# Replacements in a minibinder against phenylacetate-coenzyme A ligase

The target was phenylacetate-coenzyme A ligase from a Candidatus Competibacteraceae bacterium, possibly a single domain of it.

Target sequence: MLIVRGVNVFPTQVEEQIMRIAQLSGIYQIHLSREGHMDNVEVHCELQPNVSGQLSASELQQLMKELQHHIKTNVGISTQVKVFESFALPRTLTGKSRRVFDERPKQT

Starting binder: NISLEDILQAYIESFILIGLVDSFEIKKRLRLKIDELLKMLQEKVGGASEYELAEIIKNYYQKHREKFKKITNILREMVREANERQAQ

Here is the predicted structure of the unmutated complex.
Amino acid sequence: MLIVRGVNVFPTQVEEQIMRIAQLSGIYQIHLSREGHMDNVEVHCELQPNVSGQLSASELQQLMKELQHHIKTNVGISTQVKVFESFALPRTLTGKSRRVFDERPKQT
Amino acid sequence: NISLEDILQAYIESFILIGLVDSFEIKKRLRLKIDELLKMLQEKVGGASEYELAEIIKNYYQKHREKFKKITNILREMVREANERQAQ
Repeated sequence: MLIVRGVNVFPTQVEEQIMRIAQLSGIYQIHLSREGHMDNVEVHCELQPNVSGQLSASELQQLMKELQHHIKTNVGISTQVKVFESFALPRTLTGKSRRVFDERPKQT
Repeated sequence: NISLEDILQAYIESFILIGLVDSFEIKKRLRLKIDELLKMLQEKVGGASEYELAEIIKNYYQKHREKFKKITNILREMVREANERQAQ
């Protein structure tokens, strides 16, 4: 469970939104950082192999906005989204827990 | 004795199928299968980094791109037909 701006977020909630988008492969990462006073959430996802290299810049933008909207609506957080070409993200062997990269400063 | 090529093909087919099916339960089962195939892949190649594994998979997909286009079309039609039966 992640806590982002007072919202409880399970990574599987984000995964569910990604897996409902046919153009995405389901490989993803959640990157947490803090800039100034704000938590930033950046979701990295990749395209399905049969779609990779076939989307216009406009189609990619729409895909990014669609995922952002679904996450905001169904999970309750605002996110940045980066869409990668197929097979651009590393293939992590350590299971689901290695999909979250929390770079926020630790509390004292 | 599963060959490296069999593992790569099954891995890529499982990803294609995740994008085509609607059932979240089936998607979850396919994710587990993908994780097992990835483990088998690393055992076959030995010593590959997470990025090298991605590159190996990418190269195999691109070498056999026409085959995977045909497989994708077959799988898409099968899912469409199954969905139509449920809607009756």

All structures and effects described here were computed, not measured by experiment.

## Trial 1: Y11Q/F15H/K27E/E50Q

In silico, Y11Q/F15H/K27E/E50Q sharply lowered affinity relative to the starting design, which served as the baseline. In that design, binder Y11 hydrogen-bonded to target R91, F15 lay against target S25 and I27, K27 engaged target M19, and E50 met the target's P90–T92 loop. The variant could not be placed reliably, so no single replacement could be blamed.

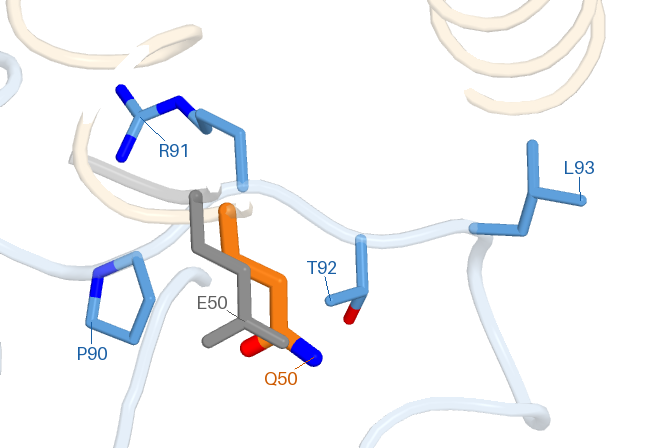
Binder E50Q near target P90, R91, T92 and L93, with the old side chain gray, the new one orange and target residues blue. In every panel, a dashed line is a polar contact in that particular model; the text counts only contacts that most of the models share.

## Trial 2: F15N/F24Y

The F15N/F24Y variant's predicted affinity sank below the baseline. Binder N15 kept the backbone hydrogen bond to target Q48 but lost the ring's contact with S25 and I27, while Y24 still rested on target E16 and M19. Removing nonpolar cover from target I27 was a plausible cost, though the replacements were not separated.

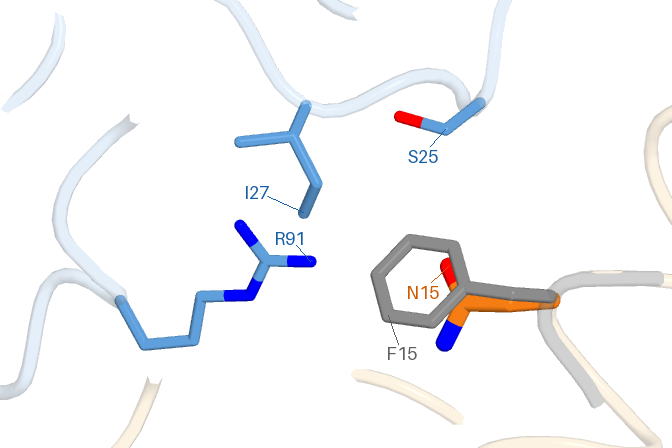
Binder F15N with target S25, I27 and R91.

## Trial 3: F15D/K27N/A54W/Y61L

What F15D/K27N/A54W/Y61L produced was much weaker predicted binding, with no dependable binding mode. It put a charge where the binder had met target I27, shortened the side chain reaching target M19, added bulk beside target R91, and removed the hydroxyl available to target P49's backbone. Any of these could have hurt.

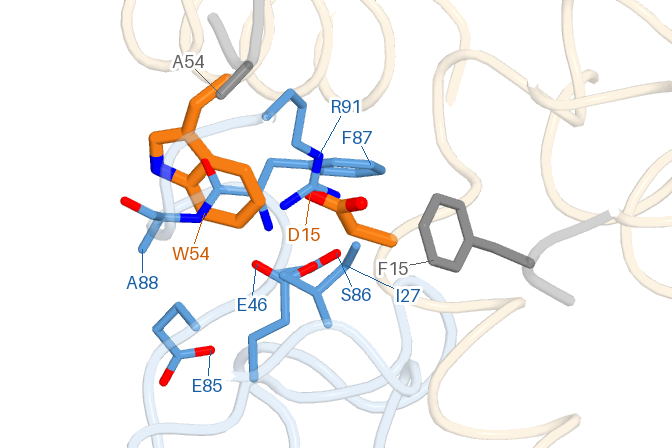
Binder F15D and A54W, overlaid on the earlier pose, with target I27, E46, E85–A88 and R91.

## Trial 4: E50Q/K58V

The takeaway for E50Q/K58V was that modelled binding deteriorated badly. Binder Q50 kept its backbone hydrogen bond to target R91 and lost touch with T92, while V58 still met target F87. Such modest contact changes did not explain so large a drop.

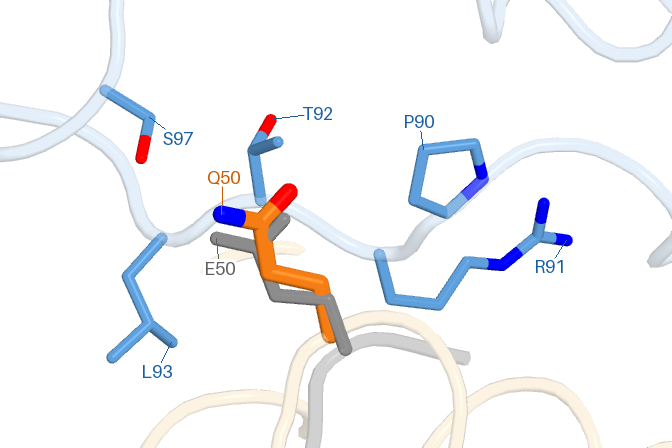
Binder E50Q with target P90–L93 and S97.

## Trial 5: L38F/E50S/L53V/K58L

Modeling suggested that, upon L38F/E50S/L53V/K58L, the binder lost much of its affinity. All four positions had faced the target's F87–L93 stretch, with binder L38 nestled against R91 and L93. Reshaping so much of that surface may have spoiled the fit, but the pose was too uncertain to tell.

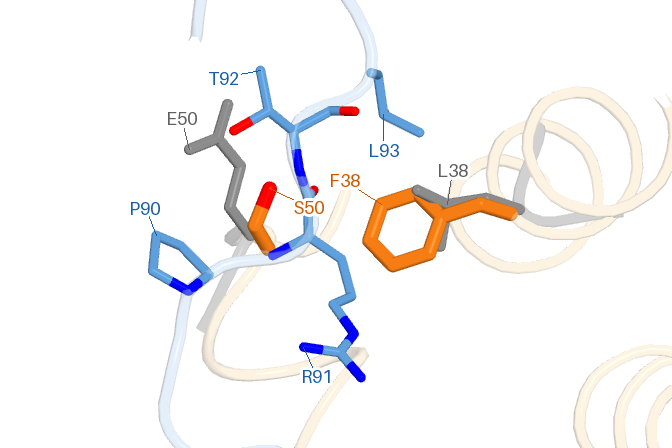
Binder E50S and L38F, overlaid on the earlier pose, with target P90–L93.

## Trial 6: K27R/Y51E

In silico, K27R/Y51E left affinity about the same, and the baseline stayed. Binder R27, long and positive like lysine, preserved both the contact with target M19 and the hydrogen bond to its backbone. Binder E51 still touched target P90, suggesting that an aromatic ring was dispensable there.

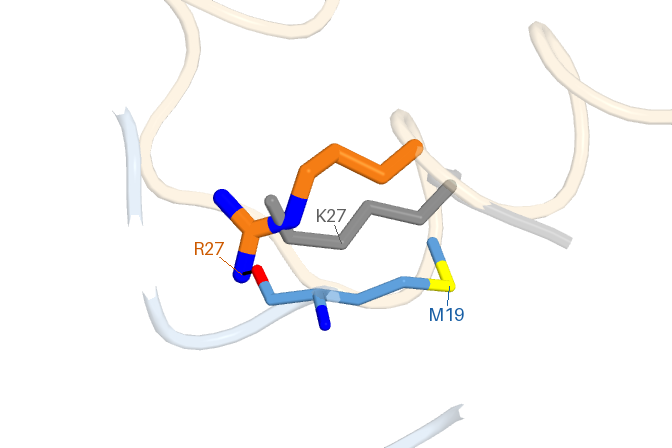
Binder K27R with target M19.

## Trial 7: I18F/R31M

The I18F/R31M variant's predicted affinity rose above the baseline, and both replacements were carried forward. On binder helix 1, I18 had only grazed the target, whereas F18 reached target M19, S25 and G26. On helix 2, R31 had sat near the equally positive target R99, and neutral methionine removed that pairing. Better packing and less repulsion could both have contributed.

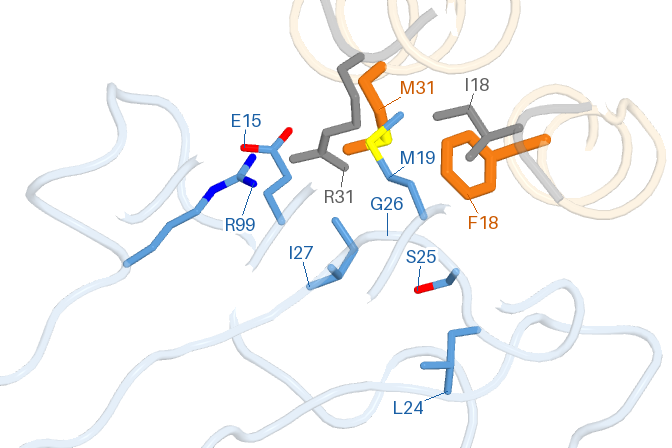
Binder R31M and I18F with target E15, M19, L24–I27 and R99.

## Trial 8: F15L/E50S

What F15L/E50S produced was tighter predicted binding, making it the new baseline. Binder L15 kept contact with target I27 while giving up S25 and P49, and S50 retained glutamate's contacts, including the backbone hydrogen bond to target R91. Binder M31 now settled against target E15, M19 and G26, although K27 lost its hydrogen bond. The smaller side chains may have let the binder seat differently.

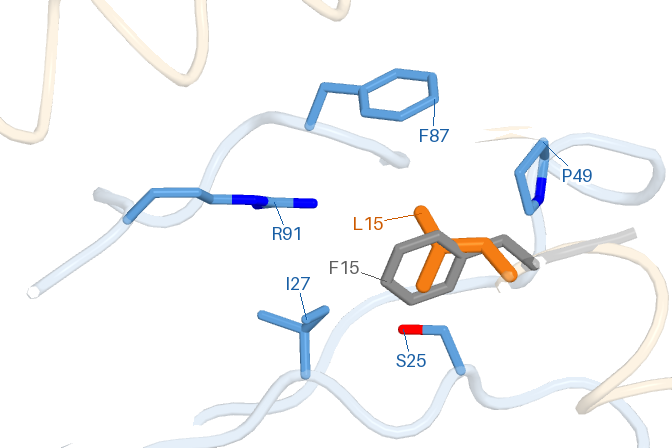
Binder F15L with target S25, I27, P49, F87 and R91.

## Trial 9: G19S/S50E

For G19S/S50E, the takeaway was that modelled binding deteriorated. Binder S19 added a hydrogen bond to target Q48, which glycine had merely brushed, and E50 made the same contacts as serine. Elsewhere, binder D35 lost its hydrogen bond to target S97. Together with trial 8, this hinted that serine suited position 50 better.

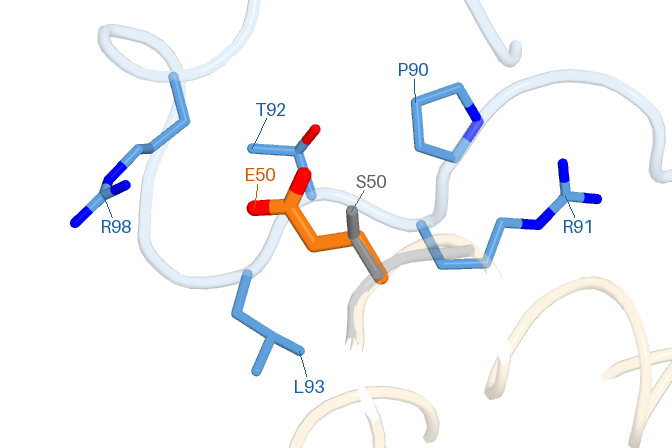
Binder S50E with target P90–L93 and R98.

## Trial 10: M31R/L38E

Modeling suggested a large loss of affinity upon M31R/L38E. Binder R31 hydrogen-bonded to target G26's backbone, but it gave up methionine's contacts with M19 and Y28 and brought positive charge back beside R99. Binder E38 kept target R91 but lost L93. Renewed repulsion was a likely contributor, in keeping with trial 7.

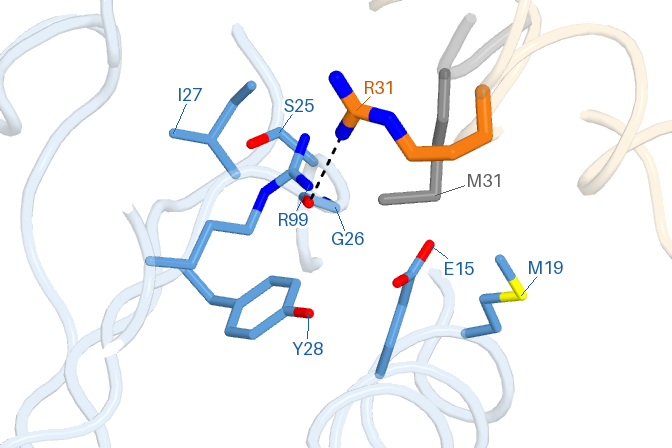
Binder M31R with target E15, M19, S25–Y28 and R99.

## Trial 11: F18L/K27Q

In silico, F18L/K27Q lowered affinity. Binder L18 still reached target M19 and G26 but no longer S25, while Q27 touched target M19 as lysine had. Binder F24 and M31 also lost contacts nearby, so the larger ring at 18 may have supported the whole patch.

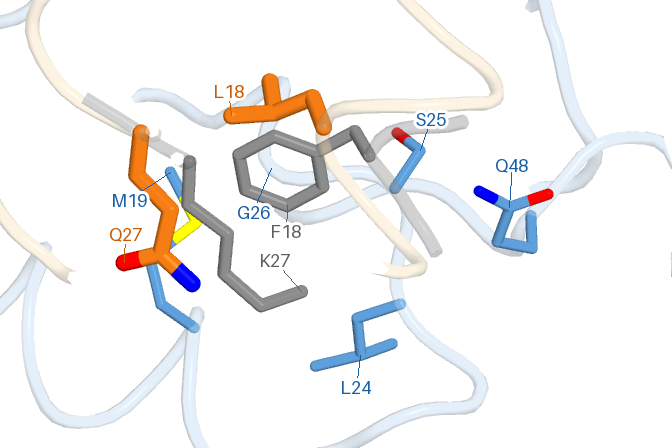
Binder F18L and K27Q with target M19, L24–G26 and Q48.

## Trial 12: F18N/K58E

The F18N/K58E variant's computed affinity fell far below the baseline. Small, polar N18 only skimmed the target, abandoning the phenylalanine's packing against target M19, S25 and G26. Binder E58 still met target F87 despite its reversed charge. Lost packing was the more visible explanation, but every variant replacing K58 had fared badly.

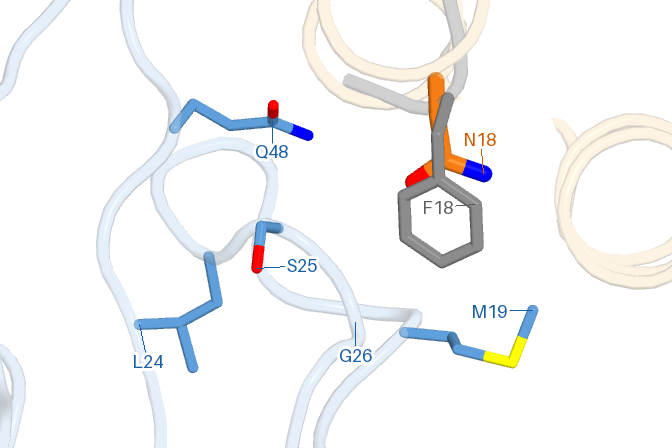
Binder F18N with target M19, L24–G26 and Q48.

## Trial 13: M31Y/L38Y/Q42F/Y51W

What M31Y/L38Y/Q42F/Y51W produced was much weaker predicted binding. Binder Y31 gained hydrogen bonds to target G26 and R99 but left M19 and Y28. Binder Y38 and F42 kept their predecessors' contacts, while W51 drew back from target P90. Binder D35 gained a salt bridge to target R91, but Y11 and S50 lost their hydrogen bonds to it, suggesting that the added bulk disturbed this loop.

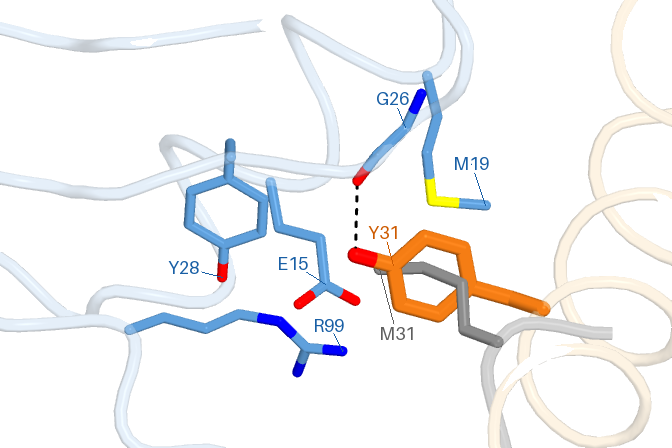
Binder M31Y with target E15, M19, G26, Y28 and R99.

## Trial 14: Y11W/L15H/G19N/K28M

The takeaway for Y11W/L15H/G19N/K28M was a steep fall in modelled binding, with no trustworthy pose. Binder W11 lacked the hydroxyl available to target R91, and H15 made the partner of target I27 more polar. Binder G19 and K28 had made only glancing contact. Trial 1 had also changed positions 11 and 15, but neither trial isolated them.

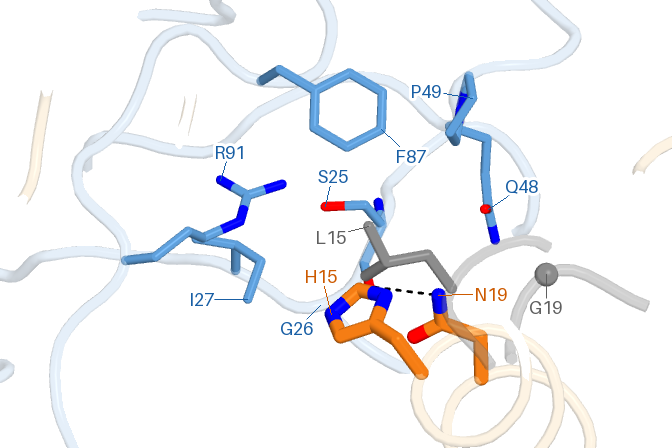
Binder L15H and G19N with target S25–I27, Q48, P49, F87 and R91.

## Trial 15: F24W/A54I

Modeling suggested that the binder lost affinity upon F24W/A54I. Binder W24 met target E16 and M19 as before, and I54 pressed against target F87, P90 and R91, which alanine had scarcely reached. Neighboring binder L53 lost contact with target R91. Otherwise, the contacts did little to explain the decline.

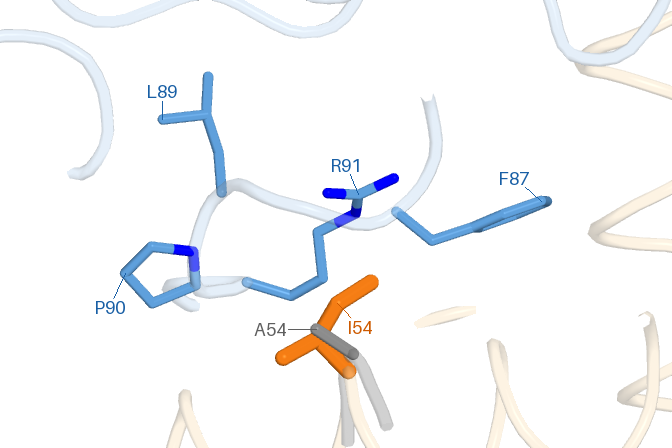
Binder A54I with target F87, L89, P90 and R91.

## Trial 16: L38Q/Y61M

In silico, L38Q/Y61M left affinity essentially unchanged and was not carried forward. Binder Q38 kept leucine's contacts with target R91 and L93. Binder M61 stayed against target P49 and F87 without tyrosine's hydrogen bond, suggesting that packing mattered more than the hydroxyl.

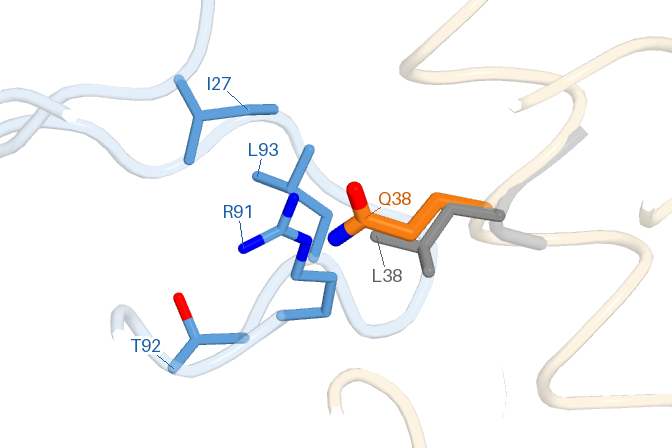
Binder L38Q with target I27, R91, T92 and L93.

## Trial 17: Q9I/G19S/L38E/A54L

The Q9I/G19S/L38E/A54L variant's predicted affinity rose above the baseline, and all four replacements were kept. Binder S19 hydrogen-bonded to target Q48, E38 traded contact with target L93 for a salt bridge to R91, and L54 filled space against target F87 and R91. Binder position 9 made no lasting contact before or after.

G19S and L38E had each appeared in a losing variant, so their companions apparently mattered. In trial 10, E38 had formed no salt bridge. No replacement here could take sole credit.

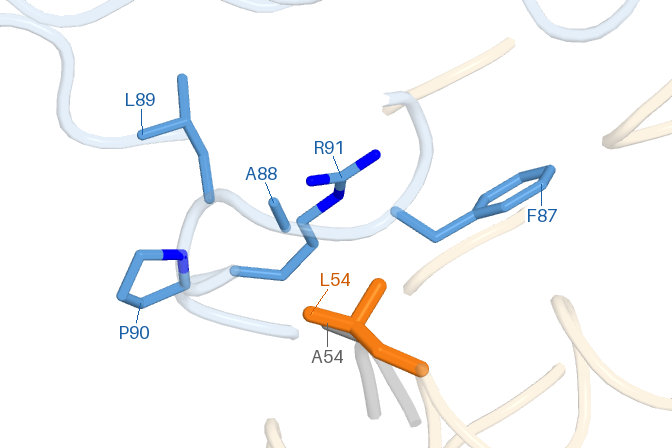
Binder A54L with target F87–R91.

## What this target wants from a binder

The best design came from trial 17 and carried Q9I/F15L/I18F/G19S/R31M/L38E/E50S/A54L. It had a confidently modelled interface and was predicted to bind far better than the start.

Final binder: NISLEDILIAYIESLILFSLVDSFEIKKRLMLKIDELEKMLQEKVGGASSYELLEIIKNYYQKHREKFKKITNILREMVREANERQAQ

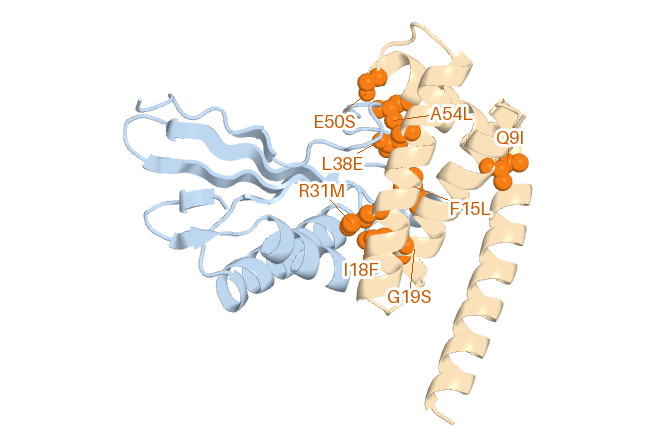
The whole final complex, with the target pale blue, the binder pale orange and side chains differing from the start as orange spheres.

The predictions favored nonpolar cover over target M19 and the S25–I27 loop, supplied by binder L15, F18, F24 and M31. Smaller residues at 18, polar ones at 15, and arginine near target R99 at 31 accompanied losses.

Around target R91, they favored the binder's Y11 hydroxyl, a small serine at 50, and E38 in combination with L54. Binder S19 bonded to target Q48 and D35 to target S97 and R99, while I57, K58 and Y61 covered target F87.

Binder positions 27, 38, 51 and 61 tolerated some change. The predictions argued against replacing K58 or adding several bulky aromatics at once, and extra hydrogen bonds did not reliably make up for lost packing. Most of these preferences were inferred from combined replacements.